Interviewer: A glutamate on one of the target's helices takes hydrogen bonds from both VH and VL of this antibody Fv. The target is a DUF4156 domain-containing protein from unclassified Betaproteobacteria.

Its sequence: MYKVIPAVCLLLLSACAEPARTADSVRITFRSPGEFCEGTGRSIAIERYNMKSKGGALKEALERNNGVPVIDAITRAVYGSESKSETQAAAVGTKACLNYFRGR

The starting Fv: VH: EVQLQQSGPELVKPGASVKISCKASGYIFIFYSMNWVKQSHGKNLEWIGLIFPYNGKTRYNQKFKGKATLTVDKSSRTAYMELLSLTSEDSAVYYCARDPLLSYYLQVWGAGTTVTVSS VL: DIQMTQTTSSLSASLGDRVTISCRASQDVRIFLHWYQQKPDGTVNLLIFYSDRLHSGVPSRFSGSGSGTDYSLTISNLEQEDIATYFCQQDRSGSLTFGGGTKLEIK

Designer: That is target Glu47. Numbering runs sequentially along each chain, and residues marked VH or VL are the binder's. All structures and binding outcomes here are computed, not measured.

Interviewer: Take tyrosine in place of VL Phe32, which lies against target Glu60 and Arg64, and lysine in place of VL Arg53, which touches Asn50, Ser53 and Lys54. What is the net effect?

Designer: A predicted gain, making this mutant the incumbent. VL Tyr32 reaches target Met51 and hydrogen-bonds to Glu60, while VL Lys53 keeps the arginine's partners. The new hydroxyl may help, but neither mutation is tested alone.

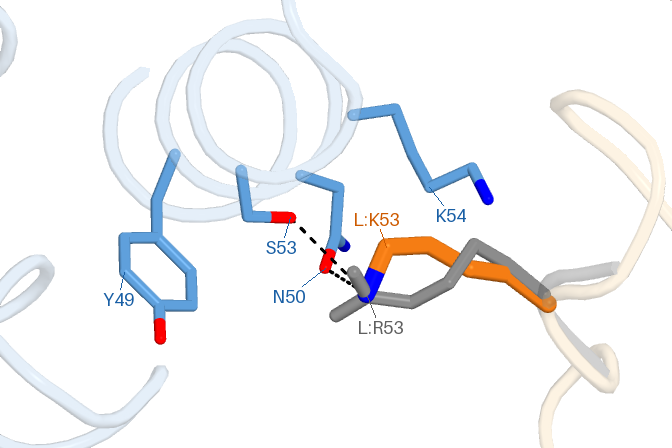
Lysine in place of VL Arg53 near target Asn50, Ser53 and Lys54, with the old side chain gray, the new orange and the target blue. Here and below, any dashes link polar atoms that lie close in one sampled model; the text follows the consensus of the predictions, so the two can differ.

Interviewer: Does arginine in place of VL Ile31, which rests on target Lys54, favour binding?

Designer: It is predicted to disfavour it strongly. The arginine brings positive charge beside Lys54, probably causing repulsion, and VL Tyr32 loses Glu60.

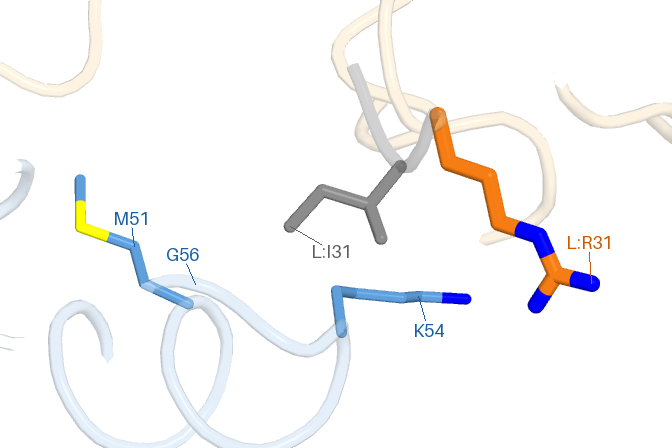
Arginine in place of VL Ile31, with target Met51, Lys54 and Gly56.

Interviewer: Suppose phenylalanine in place of that same VL Ile31. A poorer binder?

Designer: No, a better one in the model, and the new incumbent. The ring covers target Met51 and Gly56 as well as Lys54, suggesting this patch suits a broad, uncharged side chain.

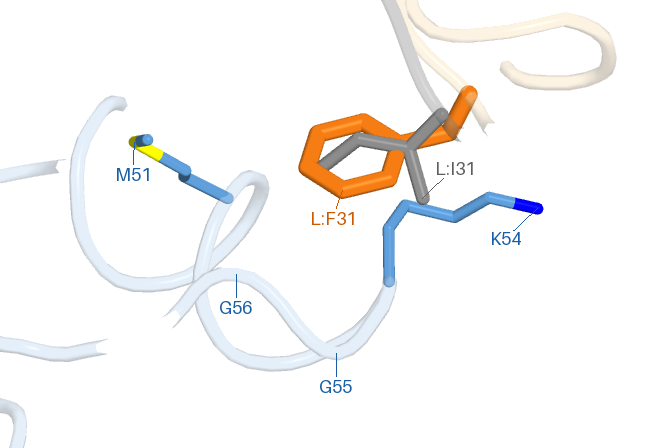
Phenylalanine in place of VL Ile31, with target Met51, Lys54 and Gly56.

Interviewer: VL Arg30 pairs with target Glu60 and bonds to the Gly55 backbone. What comes of tyrosine in its place, with phenylalanine in place of VL Tyr32, another Glu60 partner?

Designer: A large predicted loss, with no reliable pose. Removing both the salt bridge and the hydroxyl plausibly leaves Glu60 unsatisfied.

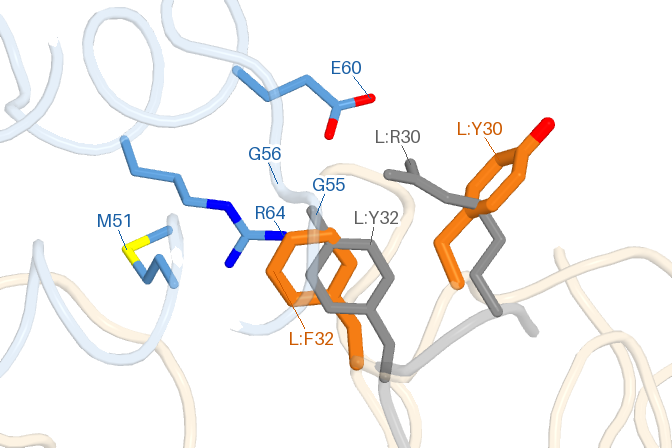
Tyrosine in place of VL Arg30 and phenylalanine in place of VL Tyr32, near target Gly55, Glu60 and Arg64.

Interviewer: Comment on phenylalanine in place of VH Tyr54, on target Val68, plus tyrosine in place of VL Phe49, a framework residue on target Asn50.

Designer: The pair disfavours predicted binding. Both rings keep their partners, and VL Tyr49 even adds a hydrogen bond to Asn50, so the contacts leave this unexplained.

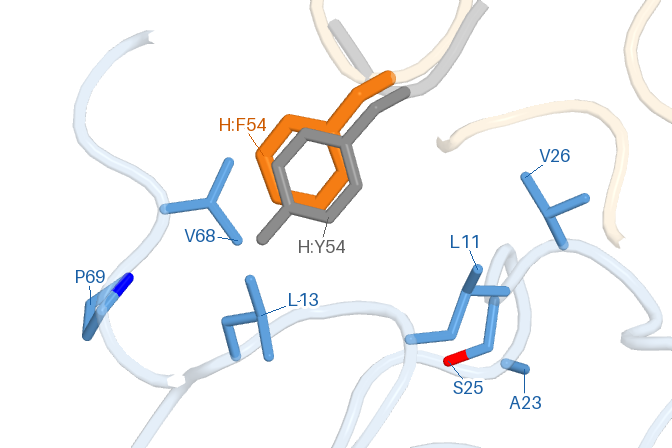
Phenylalanine in place of VH Tyr54, near target Val26, Val68 and Pro69.

Interviewer: Suppose serine in place of VH Tyr54, over target Val68, and histidine in place of VL Lys53, which bonds to target Ser53. Poorer?

Designer: Yes, far poorer by prediction. Serine appears too short to reach Val68, and histidine still touches Asn50 and Lys54 but drops the Ser53 bond. Either could be responsible.

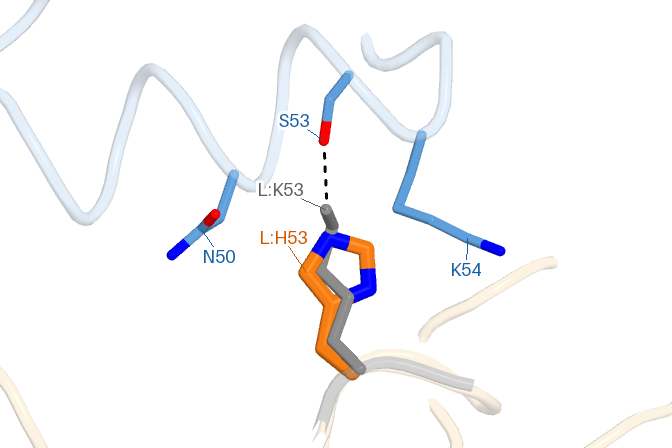
Histidine in place of VL Lys53, with target Asn50, Ser53 and Lys54.

Interviewer: VH Pro100 grazes target Glu47, and VL Tyr32 meets Met51, Glu60 and Arg64. What is the net effect of serine in place of the proline and histidine in place of the tyrosine?

Designer: A computed loss. Serine bonds to Glu47 and histidine to Glu60, but the smaller ring gives up Met51 and Arg64. Lost packing, or a looser loop without proline, may outweigh the added bond.

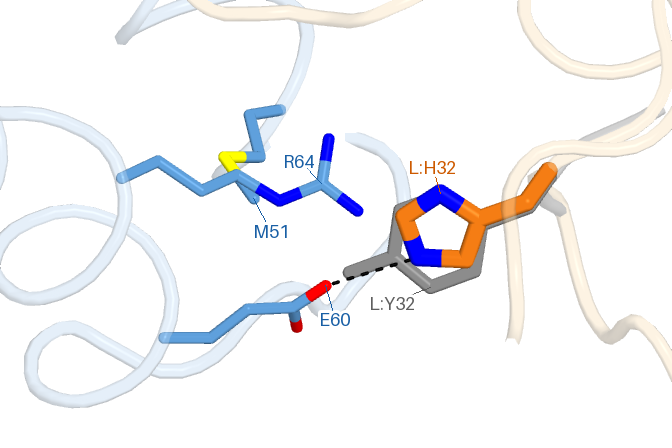
Histidine in place of VL Tyr32, with target Met51, Glu60 and Arg64.

Interviewer: VL Tyr50 bonds to target Glu47 and lies against Asn50 and Met51. Does glycine in its place favour binding, alongside methionine in place of VL Phe49, on Asn50?

Designer: The model strongly disfavours it. The pose shifts, methionine finds no lasting contact, and glycine offers only a backbone bond to target Lys54. The two rings probably seat VL on this helix.

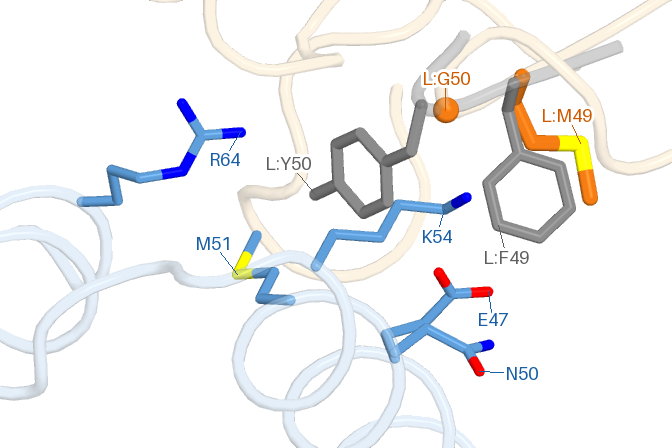
Glycine in place of VL Tyr50 and methionine in place of VL Phe49, near target Glu47, Asn50 and Lys54.

Interviewer: Suppose valine in place of VL Tyr50, and tryptophan in place of VH Phe52, which covers target Asn66 and Val68. Would binding suffer?

Designer: Yes, badly in the prediction, and the pose becomes uncertain. Valine cannot hydrogen-bond to Glu47 and tryptophan might crowd its site, though their effects are inseparable.

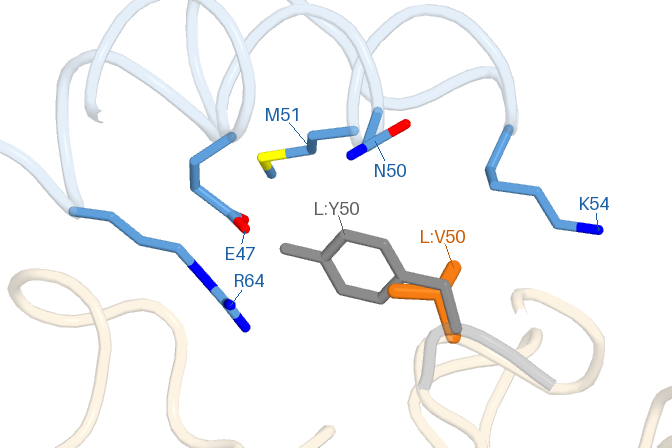
Valine in place of VL Tyr50, overlaid on the earlier pose, near target Glu47, Asn50 and Met51.

Interviewer: What is the net result of tryptophan in place of VL Tyr50 and leucine in place of VL Phe49, both touching target Asn50?

Designer: A large modelled loss. Tryptophan lies on target Glu47, Asn50 and Lys54, but the Glu47 bond and Met51 contact go, and leucine holds nothing steadily. Bulk alone seems insufficient.

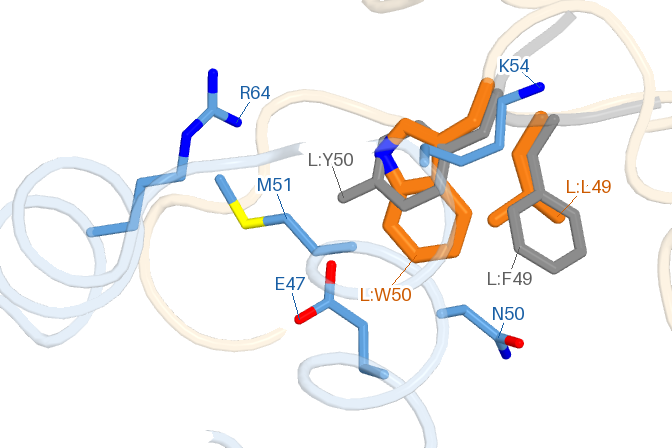
Tryptophan in place of VL Tyr50 and leucine in place of VL Phe49, near target Glu47, Asn50 and Met51.

Interviewer: And leucine in place of VL Phe49 by itself?

Designer: It strongly disfavours computed binding. The Asn50 contact goes, and VL Lys53 leaves target Ser53 and Lys54 for Glu86. The flat ring likely steadies this region, and leucine alone could account for the previous loss.

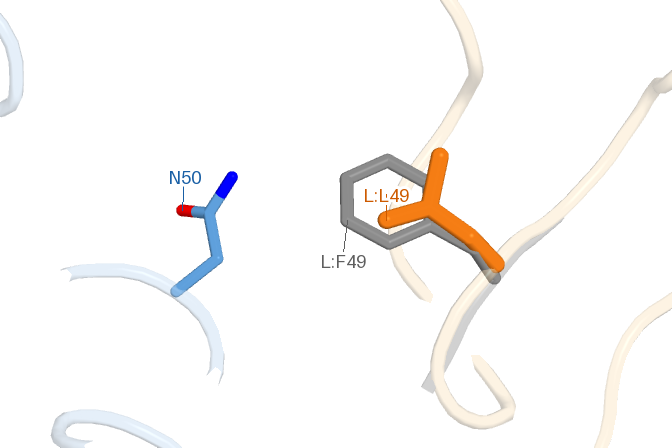
Leucine in place of VL Phe49, with target Asn50.

Interviewer: Suppose that leucine comes with glutamate in place of VL Tyr50, the partner of target Glu47. Poorer than the incumbent?

Designer: Yes, predicted to be much poorer, without a dependable pose. The glutamates may repel each other, but the leucine is already costly.

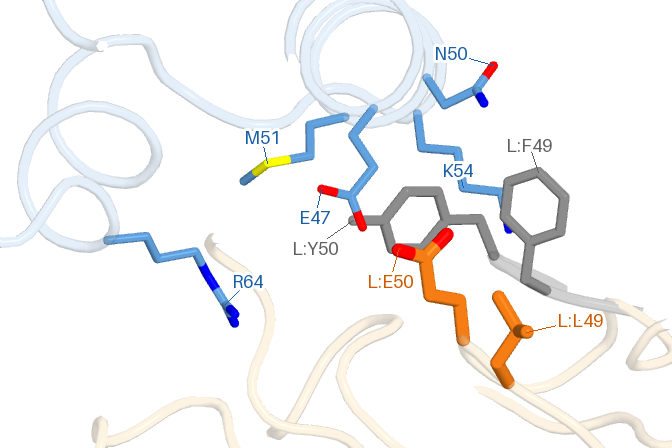
Glutamate in place of VL Tyr50 and leucine in place of VL Phe49, near target Glu47, Asn50 and Met51.

Interviewer: VH Leu102 touches target Arg48, Arg64 and Asn65, and VH Tyr104 rests on Arg64. What about aspartate in place of the leucine and tryptophan in place of the tyrosine?

Designer: No net effect is predicted, so the incumbent stays. Aspartate trades the old contacts for a bond to target Asn66, and tryptophan still covers Arg64. This spot may be tolerant, or the effects may cancel.

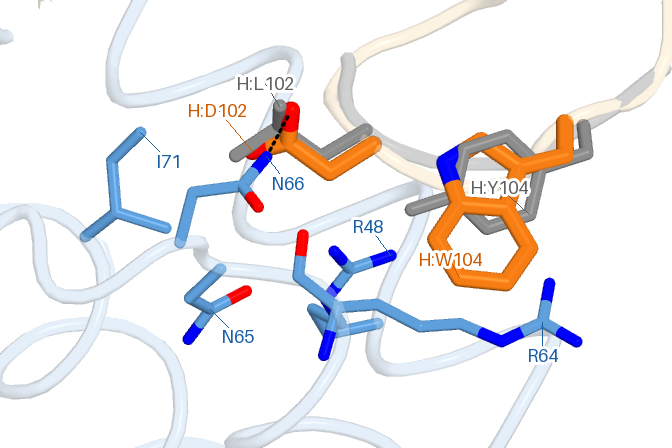
Aspartate in place of VH Leu102 and tryptophan in place of VH Tyr104, near target Arg48, Arg64 and Asn66.

Interviewer: Does threonine in place of VL Lys53, which spans target Asn50, Ser53 and Lys54, favour binding?

Designer: It disfavours modelled binding. Threonine only brushes Asn50 and Lys54 and misses Ser53, probably for lack of reach.

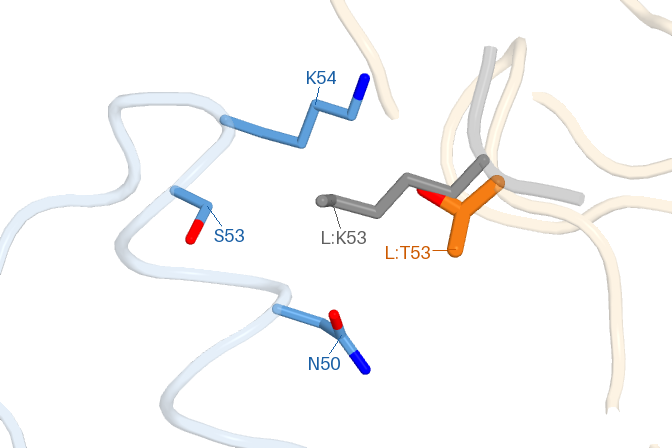
Threonine in place of VL Lys53, with target Asn50, Ser53 and Lys54.

Interviewer: Suppose phenylalanine in place of VH Leu101, which touches target Ile44 and Arg48, and glycine in place of VL Asp91, salt-bridged to target Arg64. A poorer binder?

Designer: No, predicted to be better, and it becomes the incumbent. The ring spreads across target Thr40, Ser43, Ile44 and Glu47. Backbone bonds to Arg48 and Arg64 survive, but the salt bridge goes. Wider packing may compensate, though neither mutation is isolated.

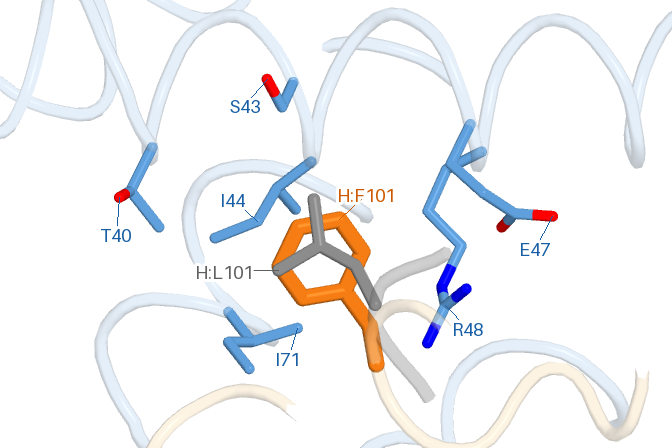
Phenylalanine in place of VH Leu101, with target Thr40, Ser43, Ile44 and Glu47.

Interviewer: Which design is best overall?

Designer: That one, with a confidently modelled interface and far better predicted binding than the start. It carries VH Phe101 and VL Phe31, Tyr32, Lys53 and Gly91.

Its sequence: VH: EVQLQQSGPELVKPGASVKISCKASGYIFIFYSMNWVKQSHGKNLEWIGLIFPYNGKTRYNQKFKGKATLTVDKSSRTAYMELLSLTSEDSAVYYCARDPFLSYYLQVWGAGTTVTVSS VL: DIQMTQTTSSLSASLGDRVTISCRASQDVRFYLHWYQQKPDGTVNLLIFYSDKLHSGVPSRFSGSGSGTDYSLTISNLEQEDIATYFCQQGRSGSLTFGGGTKLEIK

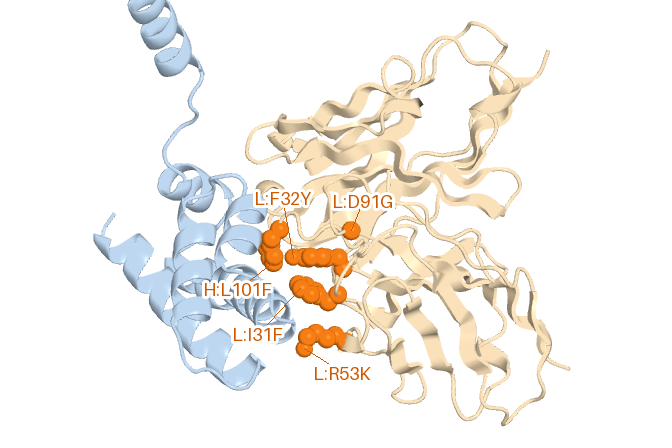
The final complex, target pale blue and binder pale orange, with side chains that differ from the start as orange spheres.

Interviewer: So what does this target want?

Designer: The predictions favour aromatic rings along its helices: VH Phe101 over target Ile44, VL Phe49 on Asn50, and VL Phe31 across Met51 and Lys54. VH Phe31, Phe52 and Tyr54 surround target Val68.

They also favour hydrogen-bond donors for the target's acids, with VL Tyr50 and VH Tyr105 at Glu47, and VL Arg30 and Tyr32 at Glu60, though none is changed alone. VL position 53 appears to need a long side chain that can bond to target Ser53.

They count against positive charge at VL position 31, leucine at VL 49 and threonine at VL 53. An added hydrogen bond is no guarantee of a predicted gain, especially where packing is lost.